# A nanobody against a helical face of a GNAT family acetyltransferase

The target is a GNAT family N-acetyltransferase from Bacteroidales, possibly one domain of the full protein: MIRDLQEKDIPRILDIWLDSNLEAHHFISDGFWFKNLPFVETTLPQSEVYVCLFHDSIVGFIGLSDDFIEGLFVASEYRSQGIGKQLLDYVKQEHHTLKLNVYIKNMRAVDFYKRNGFHINTNFIDEQTGENNHEMIWSKRQVL

The starting binder is a nanobody (VHH) of 112 residues: EVQLVESGGGLVQAGGSLRLSCVASGITDAREVMAWYRQPPGNERDWVATIWKDPLFYADSVKGRFTVSRDNAKNTLYLQMNSLEPEDTATYYCWDNYRSIWGQGTLVTVSS

The site is a helical surface of the target. It presents the nonpolar side chains of Pro11, Leu14, Leu18, Leu22, Phe34, Leu37 and Pro38, along with the acids Asp15, Asp19, Asp30 and Glu41. At the start, the binder's CDR2 lies over Asp15, Leu18, Asp19 and Phe34, its CDR3 reaches Pro11, Leu14, Leu37 and Glu41, and its framework covers the stretch from Gly31 to Pro38.

All structures and changes in binding described here are predicted, and none is measured. A script chooses the mutations, and each trial is compared with the parent sequence, the best design up to that point. Residues are numbered sequentially along each chain, without an antibody numbering scheme.

## CDR2 and the helix bearing Asp15

Trial 1 makes two mutations in the binder, Trp52Tyr in CDR2 and Ser100Gly in CDR3, and predicted affinity rises. Trp52 lies against the target's Asp15, Leu18 and Phe34 and hydrogen-bonds to Asp19. Tyr52 keeps the contact with Leu18, trades Phe34 for Leu22, and hydrogen-bonds to both the side chain and the backbone of Asp15. A phenol plausibly suits this spot, offering a ring to the leucines and a hydroxyl to the acid.

At position 100, a backbone hydrogen bond to the target's Glu41 replaces the contacts made by serine. Elsewhere, the binder's Lys53 loses its salt bridge to Asp19, and its Trp95 loses a hydrogen bond to Glu41. Neither mutation can be credited separately, and both pass into the parent sequence.

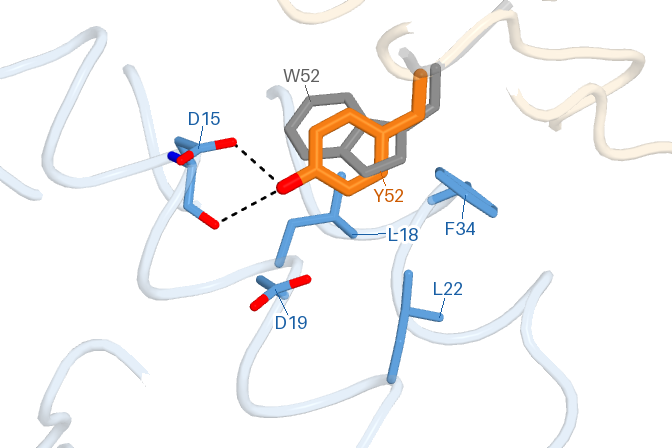
Trp52Tyr beside the target's Asp15, Leu18, Asp19, Leu22 and Phe34, with the old side chain in gray, the new one in orange and target residues in blue. In every panel, a dashed line is a polar contact in that particular model; the description keeps to bonds found in a majority of the models.

Trial 2 introduces Lys53Leu in CDR2, which is strongly disfavored by the calculation. Lys53 forms a salt bridge with the target's Asp15, whereas leucine finds no lasting partner. The neighboring Tyr52 also shifts its contact from the target's Leu22 to Asp19. The likely lesson is that this acidic patch needs a positive charge opposite it, which a hydrocarbon side chain cannot supply. Lys53 stays.

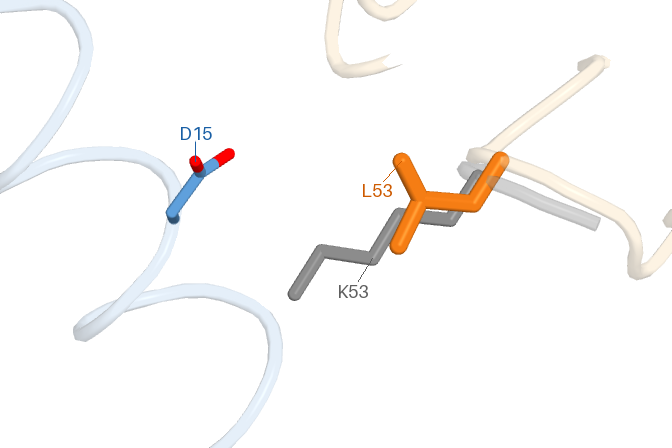
Lys53Leu and the target's Asp15.

In trial 3, Glu32Asp in CDR1 is paired with Tyr52Val, and predicted affinity is much lower. The binder's Glu32 sits close to the like charge of the target's Asp15, and the shorter aspartate withdraws from contact, which should if anything relieve repulsion. Valine, however, only grazes Asp15 and Leu18 and makes none of the tyrosine's hydrogen bonds. The binder's Phe57 picks up Leu22, while its Trp47 loses Lys35. Removal of the phenol is the more probable cause, though the pairing leaves this unproven. Neither mutation is kept.

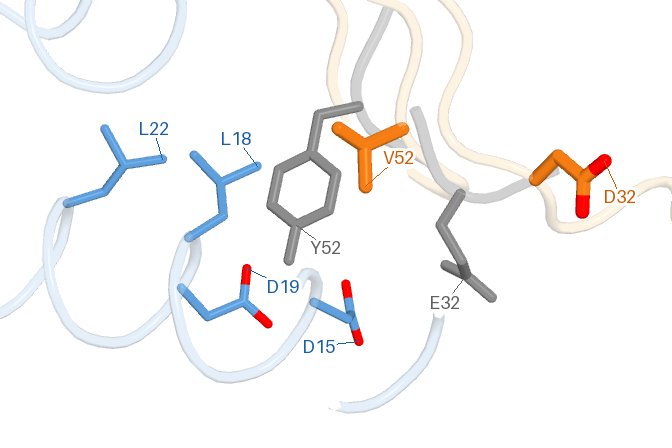
Tyr52Val and Glu32Asp, shown with the target's Asp15, Leu18, Asp19 and Leu22.

Trial 4 combines Tyr52Leu with Phe57Val, both in CDR2. Predicted affinity falls steeply. In the parent sequence, Tyr52 spans the target's Asp15, Leu18 and Leu22, and Phe57 rests against Phe34. The mutant cannot be placed on the target with confidence, so its contacts cannot be read. Exchanging both rings for smaller aliphatic groups may remove too much of the loop's binding surface. The parent sequence is unchanged.

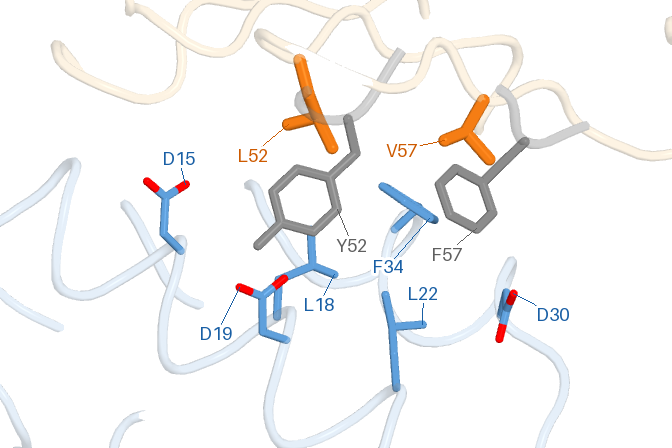
Tyr52Leu and Phe57Val, shown with the target's Asp15, Leu18, Asp19, Leu22, Asp30 and Phe34.

## Around Phe34 and Glu41

Trial 5 brings together Glu32Ile and Phe57Tyr, and the pair is favored by the calculation. Ile32 makes a packing contact with the target's Asp15, where the glutamate placed one negative charge near another. Tyr57 preserves the contact with the target's Phe34 and also reaches Asp30. Relief of repulsion and a slightly longer, more polar ring are both reasonable explanations, and the trial does not distinguish them. Both mutations join the parent sequence.

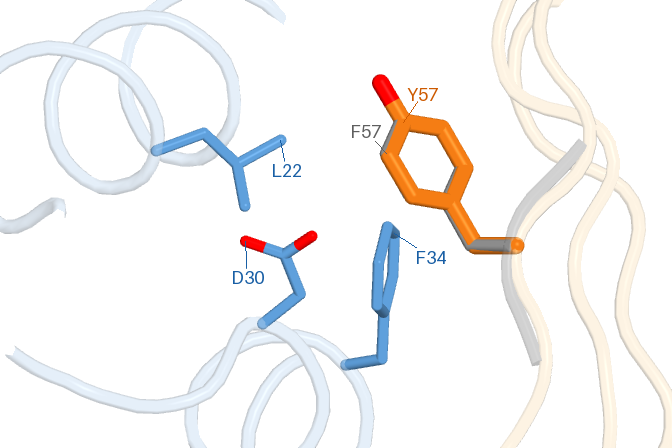
Phe57Tyr near the target's Leu22, Asp30 and Phe34.

With Gly100Arg in trial 6, predicted affinity is lower. Gly100 by now makes only glancing contact with the target's Glu41. Arginine forms salt bridges with Glu7 and Glu41 and lies against Ile10, and the binder's Lys53 regains its bridge to Asp19. These added contacts do not explain the loss. In general, exposed ion pairs can return little once the costs of shedding water and ordering a long side chain are paid. Glycine is retained.

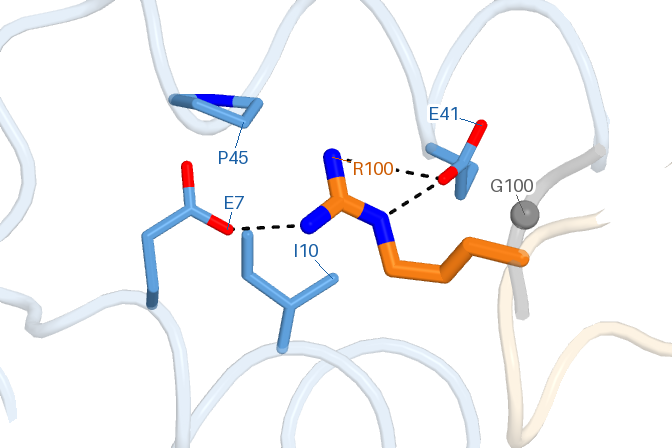
Gly100Arg among the target's Glu7, Ile10, Glu41 and Pro45.

Trial 7 tests Thr50Pro in CDR2, and predicted affinity falls sharply. Thr50 sits against the target's Phe34, and the proline variant yields no reliable model of the complex. Proline lacks a backbone amide hydrogen and restricts the chain's geometry, so it may distort the strand that leads to the binder's Tyr52 and Lys53. Threonine remains in place.

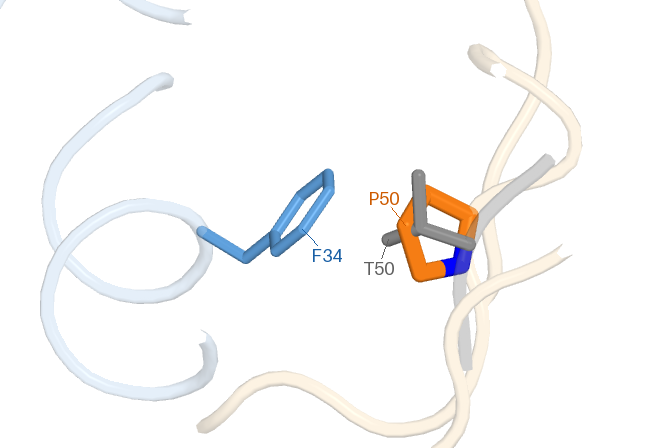
Thr50Pro opposite the target's Phe34.

## CDR3 over Pro11 and the leucines

Trial 8 makes the CDR3 mutation Asn97Met, and predicted affinity is higher. Asn97 only brushes the target's Pro11 and Leu14. Methionine settles against Leu14, Leu18 and Leu37, and its flexible, nonpolar side chain appears to fit this cluster better than a short polar amide does.

The surrounding contacts adjust as well. The binder's Tyr52 gains a hydrogen bond to Asp19 and leaves Leu22, Lys53 moves its salt bridge from Asp15 to Asp19, Tyr98 gains a hydrogen bond to Asp15, and Val33 loses contact with Leu37. Since this is a single mutation, the net gain can be assigned to it, and Met97 enters the parent sequence.

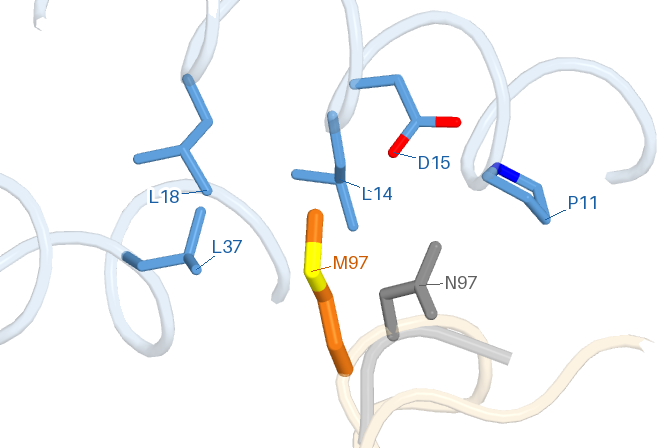
Asn97Met with the target's Pro11, Leu14, Asp15, Leu18 and Leu37.

In trial 9, the adjacent mutation Tyr98Trp is disfavored by the calculation. Tyr98 lies against the target's Pro11 and Asp15 and hydrogen-bonds to the latter, while tryptophan keeps only Pro11. The binder's Tyr52 recovers Leu22 and its Lys53 recovers Asp15, but these gains apparently do not make up for a ring that no longer engages the acid. Tyrosine is kept.

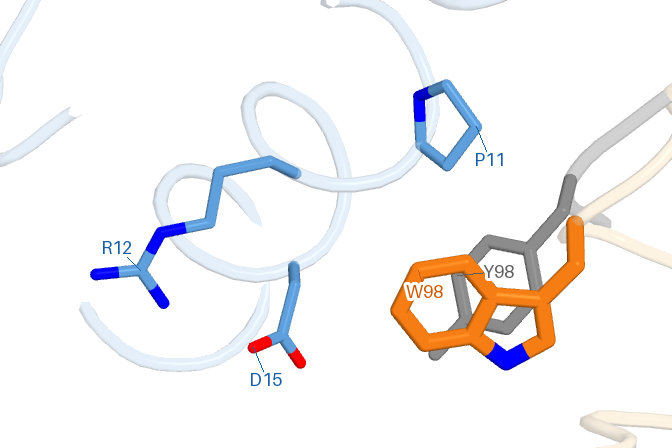
Tyr98Trp beside the target's Pro11, Arg12 and Asp15.

Trial 10 pairs Tyr57Leu with Tyr98His, and predicted affinity is far lower. Leu57 still meets the target's Phe34 but no longer reaches Asp30. His98 reproduces the tyrosine's contacts with Pro11 and Asp15, including the hydrogen bond. The visible change thus points to position 57, where a ring may cover the surface better than leucine. It is a small change for so large a loss, however, and histidine may contribute too. Both mutations are discarded.

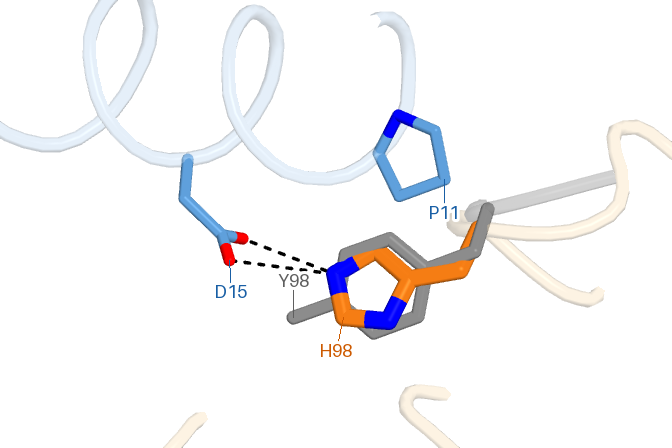
Tyr98His beside the target's Pro11 and Asp15.

## The CDR2 turn and the target's acidic residues

Trial 11 introduces Asp54Gly in CDR2 and leaves predicted affinity essentially unchanged. Neither residue holds a contact with the target, which is consistent with a position outside the working interface. The parent sequence keeps Asp54.

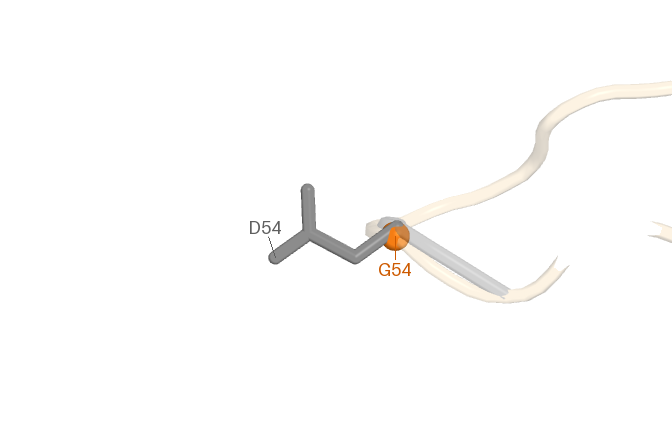
Asp54Gly, with no target residue near enough to be drawn.

Under Tyr52His, in trial 12, predicted affinity falls. Histidine keeps the hydrogen bonds to the target's Asp15 and Asp19 and the contact with Leu18, but it lacks the tyrosine's packing against Asp19. The binder's Lys53 gains a bridge to Asp15, while its Tyr98 loses hold of that residue altogether. Hydrogen bonding alone therefore seems insufficient at position 52, and the size and shape of the ring probably matter too. Tyr52 stays.

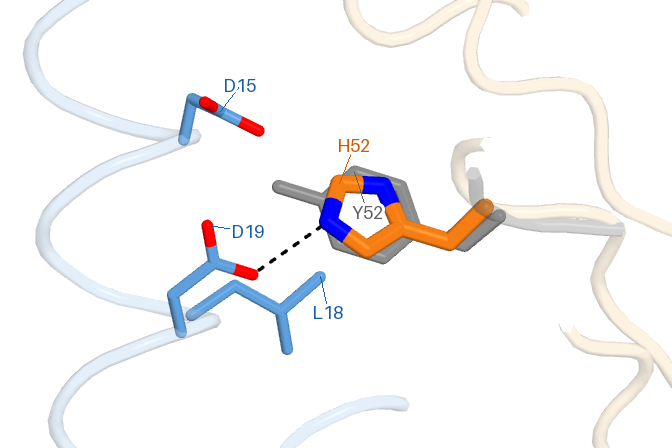
Tyr52His with the target's Asp15, Leu18 and Asp19.

Trial 13 combines Asp54Gly with Gly100Arg, and predicted affinity is about level with that of the parent sequence. Position 54 again has no partner. Arg100 again bridges to the target's Glu7 and Glu41 and touches Ile10, and the binder's Lys53 adds a bridge to Asp15. The penalty of trial 6 does not recur, but the background now includes Met97 as well as Gly54, so the reason is uncertain. The pair is not adopted.

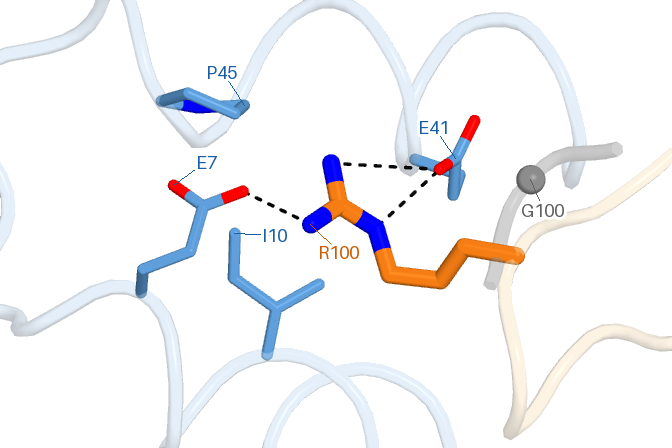
Gly100Arg with the target's Glu7, Ile10, Glu41 and Pro45.

In trial 14, Arg99Tyr accompanies Gly100Arg, and the calculation shows no clear preference. The binder's Arg99 has only a marginal contact with the target's Glu41, and tyrosine has no steady one. Arg100 makes the same salt bridges as before and lies against Pro11 as well as Ile10. Elsewhere in the binder, Tyr52 gains Leu22 but loses its hydrogen bond to Asp19, and Met97 gains packing against Asp15 as Tyr98 gives it up. The contacts are redistributed without evident benefit, and the parent sequence stands.

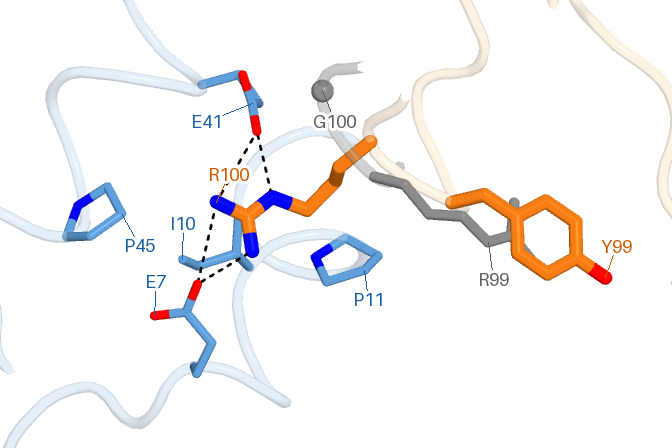
Gly100Arg and Arg99Tyr, shown with the target's Glu7, Ile10, Pro11, Glu41 and Pro45.

## Position 31 and its combinations

Trial 15 joins the CDR1 mutation Arg31Ser to Gly100Arg, and predicted affinity holds roughly steady. Serine gives up the salt bridge between Arg31 and the target's Asp15, while the binder's Lys53 gains one to that acid. Arg100 repeats its contacts with Glu7, Ile10 and Glu41. From this trial alone, the mutations could either offset each other or both matter little. Neither is carried forward.

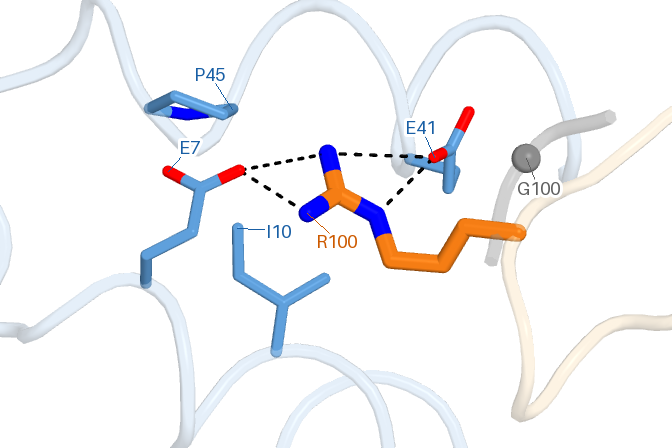
Gly100Arg facing the target's Glu7, Ile10, Glu41 and Pro45.

Trial 16 makes Asp54Gly and Pro55Lys in the CDR2 turn, with no appreciable change in predicted affinity. Neither position engages the target before or after mutation. Making the loop more positive thus seems of little use when the new charge has no partner within reach. The parent sequence is retained.

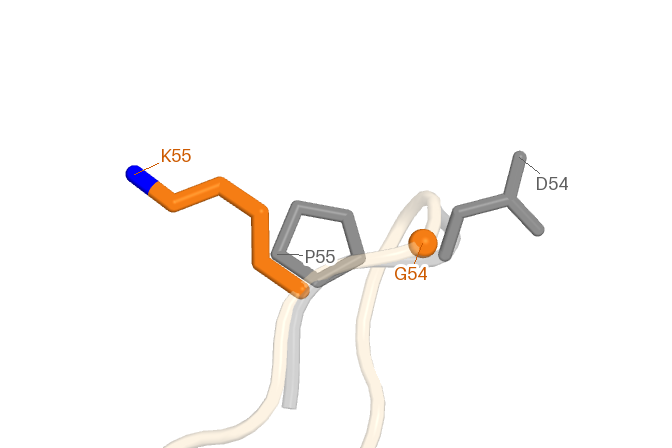
Asp54Gly and Pro55Lys, with no target residue close enough to be shown.

Trial 17 tests Arg31Ser alone, and predicted affinity stays about the same. The salt bridge to the target's Asp15 disappears, and serine puts nothing in its place. This ion pair appears dispensable, in contrast to the one made by Lys53, perhaps because the binder's Tyr52 and Tyr98 already engage Asp15. With no gain from the change, Arg31 remains.

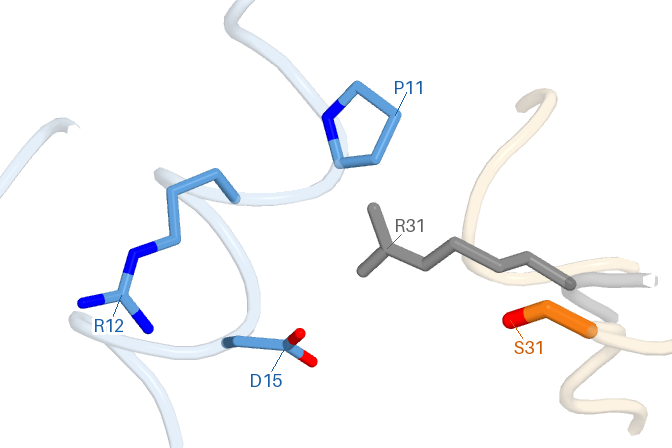
Arg31Ser near the target's Pro11, Arg12 and Asp15.

Trial 18 combines Arg31Ile with Thr50Tyr, a pair heavily disfavored by the calculation. Ile31 loses the bridge to the target's Asp15. Tyr50 keeps the contact with Phe34 and extends to Leu37, and the binder's Asp46 comes to rest against Lys35. Because serine is tolerated at position 31, suspicion falls on the bulky tyrosine, which may crowd a space suited to threonine. The contacts themselves do not show this, and an effect of isoleucine is not excluded. Neither mutation is kept.

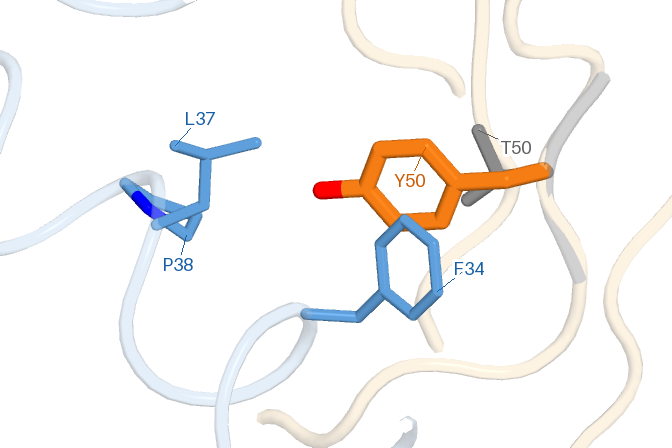
Thr50Tyr with the target's Phe34, Leu37 and Pro38.

## The interface as a whole

The best design is the product of trial 8, carrying Glu32Ile, Trp52Tyr, Phe57Tyr, Asn97Met and Ser100Gly. Its predicted affinity is much higher than that of the starting binder, and its interface is modelled with confidence.

Its sequence is: EVQLVESGGGLVQAGGSLRLSCVASGITDARIVMAWYRQPPGNERDWVATIYKDPLYYADSVKGRFTVSRDNAKNTLYLQMNSLEPEDTATYYCWDMYRGIWGQGTLVTVSS

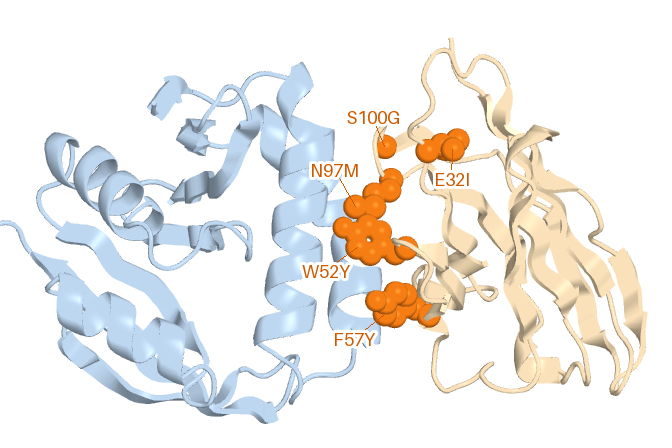
The final complex, with the target in pale blue, the binder in pale orange and the side chains that differ from the start as orange spheres.

The predictions favor a binder that covers the target's nonpolar patch while offering polar partners to Asp15 and Asp19. The clearest preferences are for methionine at binder position 97, against Leu14, Leu18 and Leu37, for lysine at 53, opposite the aspartates, and for tyrosines at 52 and 98, which combine packing with hydrogen bonds to those acids. Around the target's Phe34, they favor keeping the small threonine at 50 and an aromatic ring at 57. The evidence for that ring, like the evidence for an uncharged residue at 32, comes only from paired mutations.

The binder's Tyr37, Trp47, Trp95 and Trp102 complete the interface along the target's stretch from Gly31 to Glu41, although no trial varies them. Binder positions 54 and 55 appear tolerant, and position 31 accepts serine.

The calculations argue against removing the charge at 53, against proline and probably bulk at 50, against smaller side chains at 52 and 57, and against tryptophan at 98. They also give no reason to add arginine at 100, whose salt bridges never bring a rise in predicted affinity.